# Nanobody mutations against an ATP-binding protein

Target, an ATP-binding protein: MEPSRATTRRHLSTSPFKPRVPEPVKTFEEGDRVSHDKEGLGRITAVEGTHAVVVDLGGGRLLRVVSPFDKLHLL

Starting nanobody, numbered sequentially along the chain: QLQLVESGGGLVQAGGSMRLSCAASGSISDYIMGWHRQAPGKQRELVAAIVGDKTVYDDSVKGRFTISRDNTKNTVYLQMNSLKVEDTAVYYCARVYRDPGYKRYWGQGTQVTVSS

Structure prediction before any mutation:
């Protein structure tokens, strides 16, 4: 069995662990107020992992928006 | 480099009115513009936003505050009426950039203090 390498890696981590940079992915949380470029203003009512969110546009209209969220902006 | 400069803050008695201005060094016409505020010991929170002709307000200010803009002057306004002590905060203008990561451009803020 190899010796525990976790301690060695933490010893080298006098700086915080920083993941290699993928491009940032927009994320949303329930309750966030948002603007959709085409559909207007709304609020996040559900988050489906990292790939989709549901936006309440008022009047009982729900819009499911799929990642990437190019047209959806946190207010 | 975009700059946003807030003005119009100060001291006002409860029940009073105040108008904030946010002068942008660049165009605002195709962007989401907003006002946020940060009260002592609290996180910065959305007050109002405007995109095109559509607006949104935090529930605590709806009916009392009005966001507007003048695209020819690259300026956004916040008219604040019926002010309450709870409205005391530093108010920040924001321009929402539509790149990934929700980048916002912020002004330096203007203090609004509502005395009872």
């Amino acid at each position: 069995m190899e010796p525990s390498r976790a301690t060695t890696r933490r010893h080298l981590s006098t700086s915080p662990f920083k993941p290699r940079v993928p491009e940032p992915v927009k994320t949303f949380e329930e309750g966030d107020r948002v603007s959709h470029d085409k559909e207007g203003l709304g609020r996040i009512t559900a988050v489906e992992g990292t790939h989709a969110v549901v936006v309440d546009l008022g009047g009982g209209r729900l819009l499911r928006v799929v990642s990437p969220f190019d047209k959806l902006h946190l207010l | 480099q975009l700059q946003l400069v807030e003005s119009g803050g100060g001291l006002v008695q409860a029940g009073g009115s105040m108008r904030l201005s946010c002068a942008a060094s660049g165009s605002i016409s195709d962007y989401i513009m907003g006002w946020h505020r940060q009260a002592p010991g609290k996180q910065r929170e959305l007050v109002a936003a405007i995109v095109g002709d559509k607006t949104v307000y935090d529930d605590s200010v709806k009916g009392r505050f009005t966001i507007s803009r003048d695209n020819t002057k690259n300026t956004v306004y916040l008219q604040m009426n019926s002010l309450k002590v709870e409205d005391t905060a530093v108010y920040y203008c924001a321009r929402v950039y539509r790149d990934p990561g929700y980048k916002r451009y912020w002004g330096q803020g203007t203090q609004v203090t509502v005395s009872s």

All structures and outcomes here were computed rather than measured, and real binding may differ.

## D58N

With D58N in CDR2, predicted binding was essentially unchanged. The mutation replaced a carboxylate with a neutral amide, but neither nanobody could be placed reliably on the target, so there were no contacts to compare. The starting design remained the current lead.

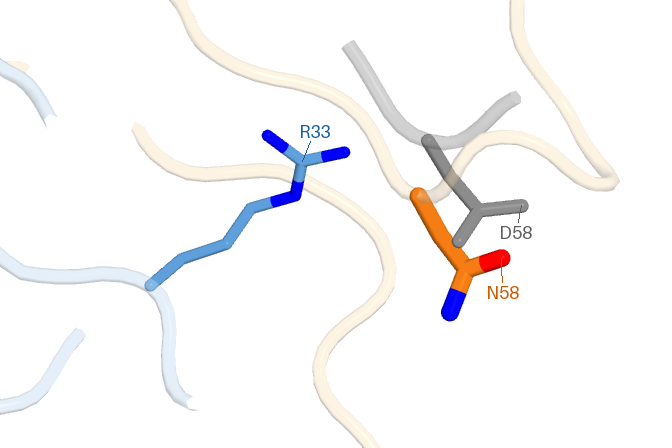
D58N near target R33, with the old side chain in gray, the new one in orange and target residues in blue. Throughout, dashed lines are the polar contacts of just the one model drawn; the text counts only contacts that most of the models share.

## K54L

The CDR2 mutant K54L scored about level with the starting design. Exchanging a flexible, positive side chain for a hydrophobic one left the binding mode unresolved, and the mutation was dropped.

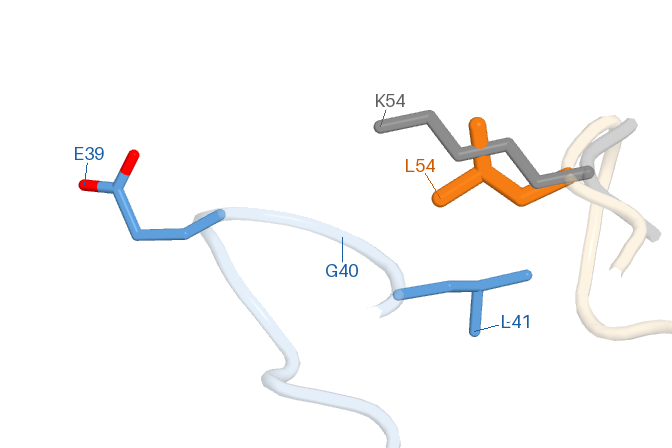
K54L with target E39, G40 and L41.

## Y102M

Predicted affinity rose with Y102M in CDR3, and this mutant became the current lead. The nanobody now took a defined position on the target, although M102 itself made no consistent contact. Replacing the rigid aromatic ring with a flexible chain may have helped the loop settle, but the contacts did not explain the gain.

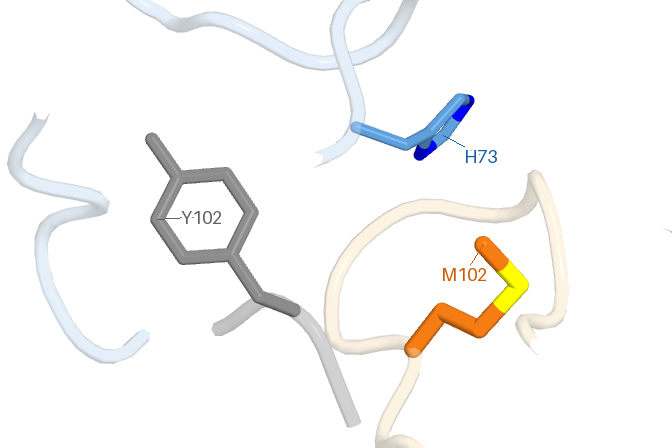
Y102M near target H73, with the old binder superimposed on the new pose.

## A49L

A49L, in CDR2, was predicted to bind far more weakly and was set aside. The alanine's methyl group had rested against target L75, whereas the leucine mutant had no reliable placement. Leucine would suit such a hydrophobic neighbour chemically, so lack of room was the likelier problem.

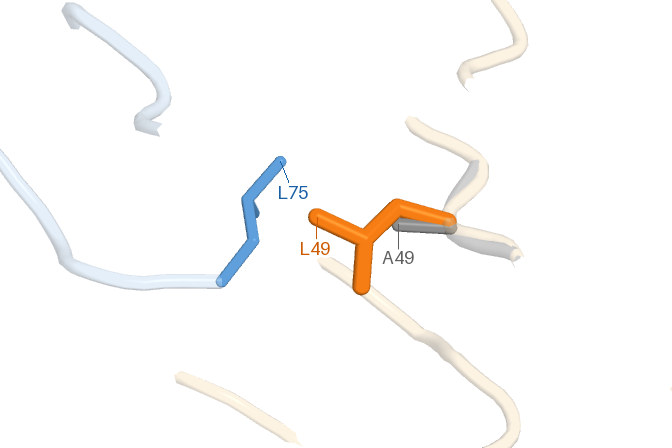
A49L beside target L75, with the mutant superimposed on the earlier design's pose.

## I32H and R98H

Together, I32H in CDR1 and R98H in CDR3 improved predicted binding, and both were carried forward. Binder I32 had lain against target S35, H73 and L75; the histidine kept only the H73 contact and added a hydrogen bond to it. Binder R98 had formed a salt bridge with target D37 and a backbone hydrogen bond to H73, while H98 merely grazed target K26 and H73.

The nanobody also shifted. Its L46 met target L41, its V51 moved from target L41 to H73, and its K54 gained a hydrogen bond to the backbone of target D37. Target R33 lost a contact with binder V56 and a salt bridge with binder D59. The gain could not be assigned to either mutation alone.

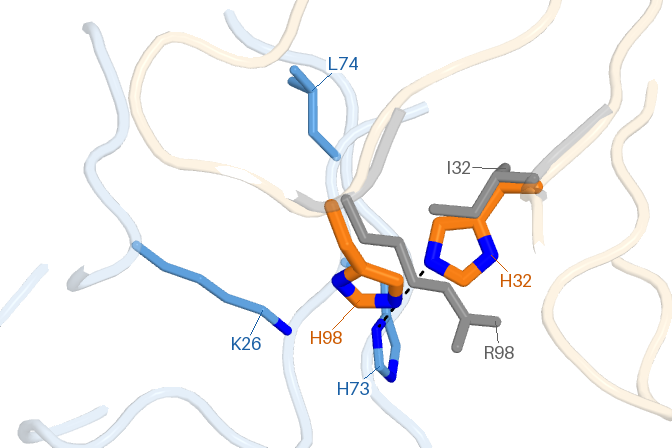
I32H and R98H with target K26, H73 and L74, the old binder overlaid on the new pose.

## A49V and Y105R

Combining A49V in CDR2 with Y105R in CDR3 made predicted affinity fall steeply, and neither was kept. Binder A49 had sat against target L75, and binder Y105 had only brushed target E2. The double mutant lost its defined binding mode. Crowding at position 49 would fit the A49L result, though the new arginine could also have contributed.

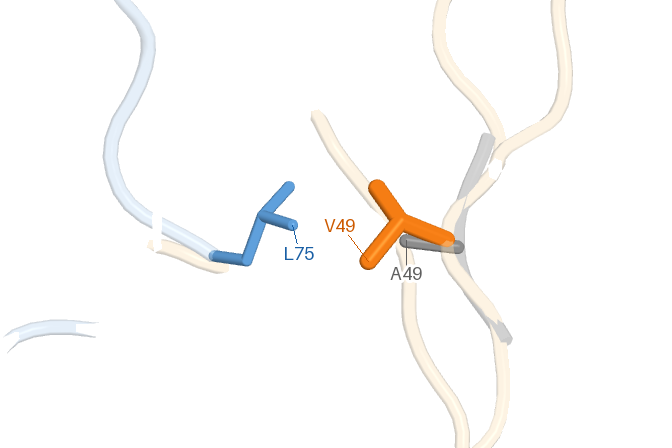
A49V beside target L75, with the mutant overlaid on the earlier design's pose.

## A49I

On its own, A49I scored far below the current lead. Alanine's contact with target L75 again gave way to an uncertain placement. Every larger aliphatic residue tried here had accompanied a large loss, suggesting a space suited to little more than a methyl group. Alanine stayed.

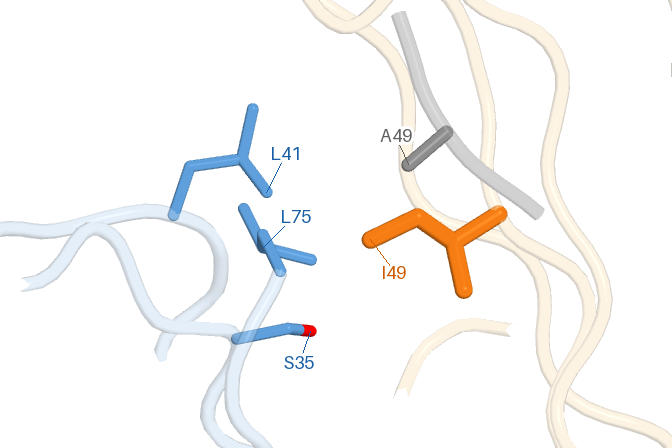
A49I among target S35, L41 and L75.

## K54V

The predicted effect of K54V in CDR2 was neutral, so lysine was retained. Valine could not reproduce lysine's hydrogen bond to the backbone of target D37 and found no lasting contact of its own. That bond apparently contributed little, as is common for polar contacts that compete with water.

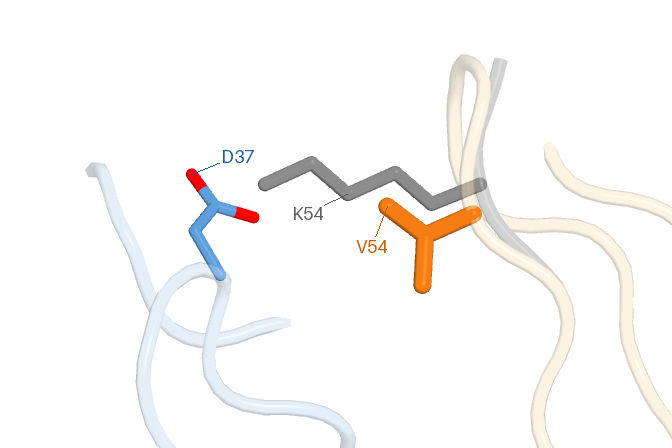
K54V near target D37.

## V51N

Predicted binding was greatly reduced by V51N in CDR2, which was discarded. The valine had pressed against H73 in a target strand, and with asparagine the complex was no longer well defined. The two side chains are similar in size, so the loss probably reflected putting a polar amide where a nonpolar surface was favored.

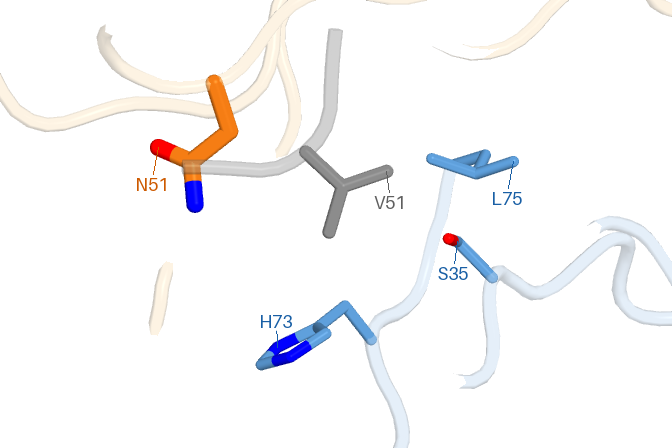
V51N with target S35, H73 and L75.

## H98P

H98P in CDR3 left predicted affinity about where it was, and histidine was kept. Histidine had made only glancing contact with target K26 and H73, and proline preserved just the light touch on K26. Tolerance of so different a residue suggested that this side chain mattered little in that pose.

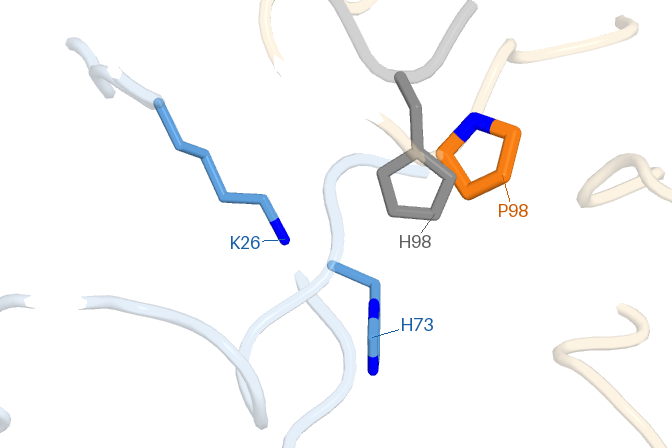
H98P near target K26 and H73.

## V96F and R104G

The CDR3 double mutant carrying V96F and R104G was predicted to bind much more weakly and went no further. Binder V96 had lightly touched target L74 and L75, and binder R104 had hydrogen-bonded to the L75 backbone. Afterwards, no dependable pose remained. Phenylalanine may have crowded the end of the target chain, or glycine may have cost the hydrogen bond and loosened the loop; the two effects were not separated.

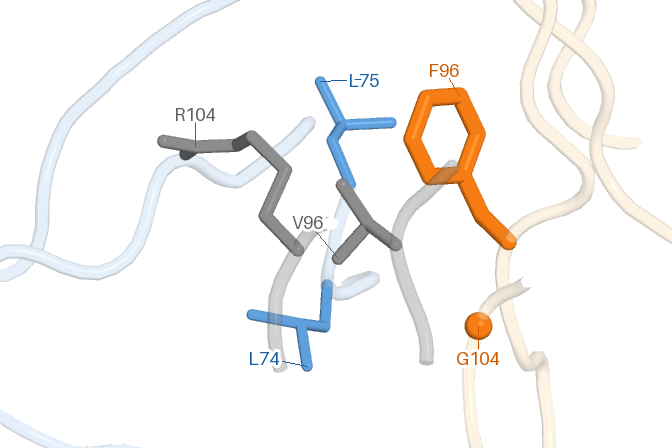
V96F and R104G beside target L74 and L75.

## D99Y

D99Y in CDR3 had a positive predicted effect, making this mutant the current lead. Aspartate had lacked a consistent partner, whereas tyrosine lay against target P22. Aromatic rings often pair well with proline, which may account for part of the gain.

The pose moved as well. Binder H98 settled against target K26 and F28 and hydrogen-bonded to the T27 backbone, so it too may have contributed. Meanwhile, binder A49 parted from target L75, and binder P100 from target P24.

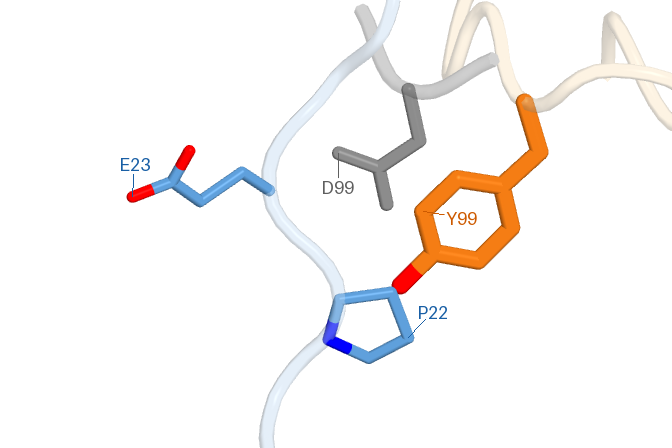
D99Y with target P22 and E23.

## H32I

H32I, which restored the starting CDR1 residue, was predicted to bind more tightly and was adopted. Isoleucine stayed against target H73 without the histidine's hydrogen bond, and binder V56 lost contact with target L41. A nonpolar fit against H73 seemed to be worth more than that bond. The result also hinted that R98H had driven the earlier paired gain, although the sequence and pose had since changed.

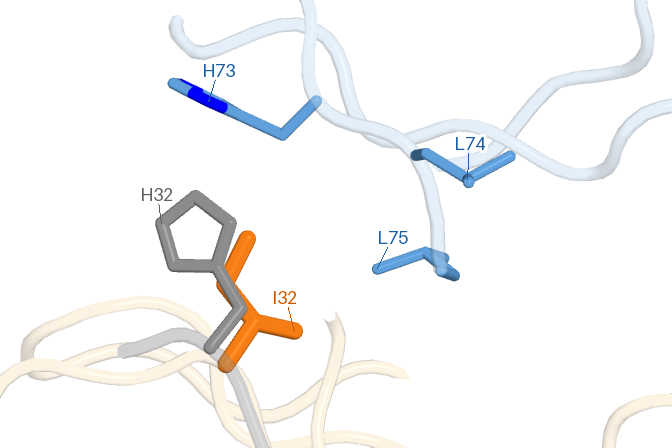
H32I with target H73, L74 and L75.

## V96W

Predicted affinity fell sharply with V96W in CDR3, and valine was kept. In the current lead, valine nestled against target L74 and L75. Tryptophan reached only L75, with the nanobody in a different pose, probably because the bulky ring did not fit the previous arrangement.

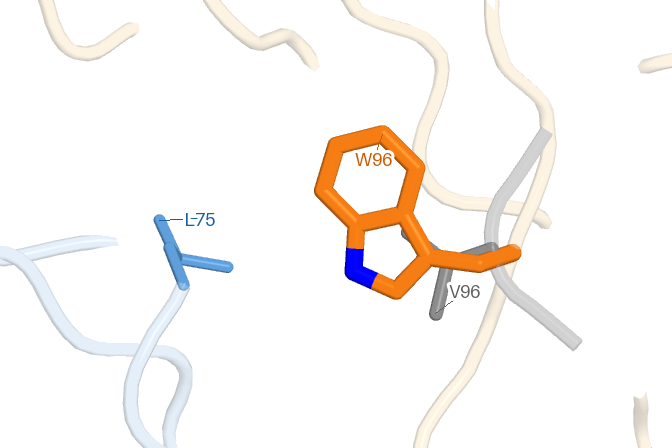
V96W beside target L75, with the old binder superimposed on the new pose.

## V96S

At the same position, V96S scored below the current lead and was not adopted. The small, polar serine only skimmed the two target leucines. Binder H98 also lost its hydrogen bond to the target T27 backbone and its contacts with target F28 and L74. New contacts from binder L46 to target L41, and from binder P100 to target V25 and K26, evidently did not compensate. Taken with the aromatic mutants, this pointed to a preference for a compact hydrophobic side chain.

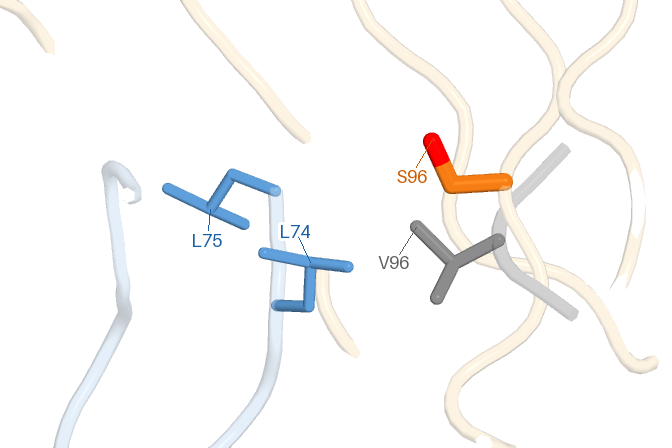
V96S beside target L74 and L75.

## K103D

Reversing a CDR3 charge with K103D greatly reduced predicted binding, so lysine stayed. It had formed salt bridges with target E29 and D32 while lying against L74. Aspartate, shorter and presumably repelled by those acids, held no stable contact. The nanobody shifted, separating its V96 from target L75 and its H98 from target K26.

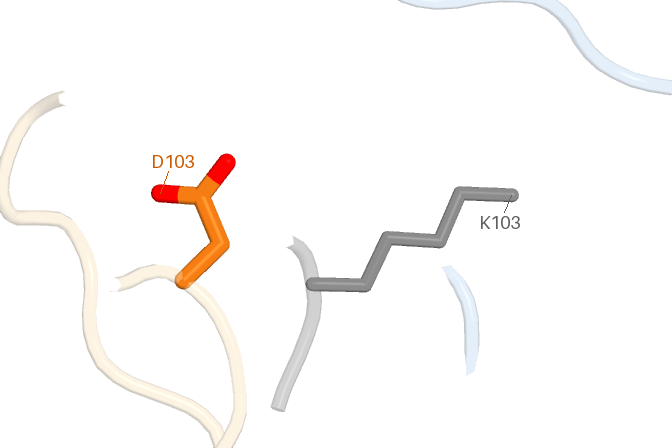
K103D with the old binder overlaid on the new pose and no target residue close enough to be drawn.

## The design with R98H, D99Y and Y102M

The best design overall was the lead obtained after H32I. It differed from the start by R98H, D99Y and Y102M and scored far above it, with a moderately confident predicted interface.

Final nanobody: QLQLVESGGGLVQAGGSMRLSCAASGSISDYIMGWHRQAPGKQRELVAAIVGDKTVYDDSVKGRFTISRDNTKNTVYLQMNSLKVEDTAVYYCARVYHYPGMKRYWGQGTQVTVSS

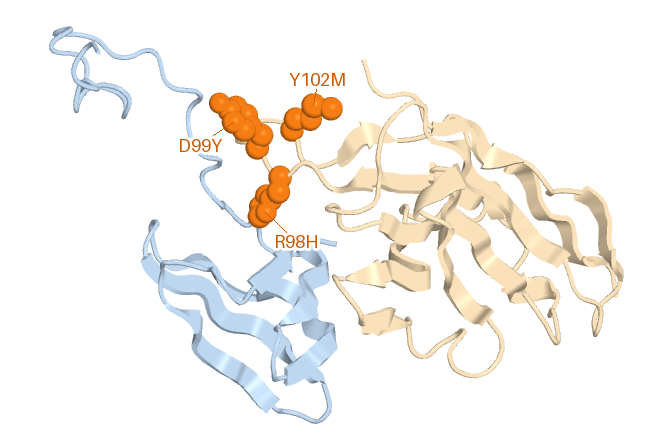
The final complex, with the target in pale blue, the binder in pale orange and side chains that differ from the start as orange spheres.

## What the predictions favored

The predictions favored compact hydrophobic side chains around the target's C-terminal residues: binder I32 and V51 against target H73, and binder V96 against target L74 and L75. Binder R104 hydrogen-bonded to the target L75 backbone, and framework L46 lay against target R33 and L75, though neither was tested alone.

A positive residue at binder position 103, facing target E29 and D32, was the best-supported charge preference. Salt bridges also joined binder E45 to target R43 and binder D58 to target R33, but were not probed in this pose. Along the target loop, the final model placed aromatic binder Y99 against P24, rather than the P22 seen earlier, and binder H98 against K26, F28 and the T27 backbone. Methionine was preferred to tyrosine at binder position 102 without a direct contact.

The changes to avoid in the binder, by these predictions, were larger aliphatic residues at 49, a polar residue at 51, a bulky aromatic or small polar residue at 96, and a negative charge at 103.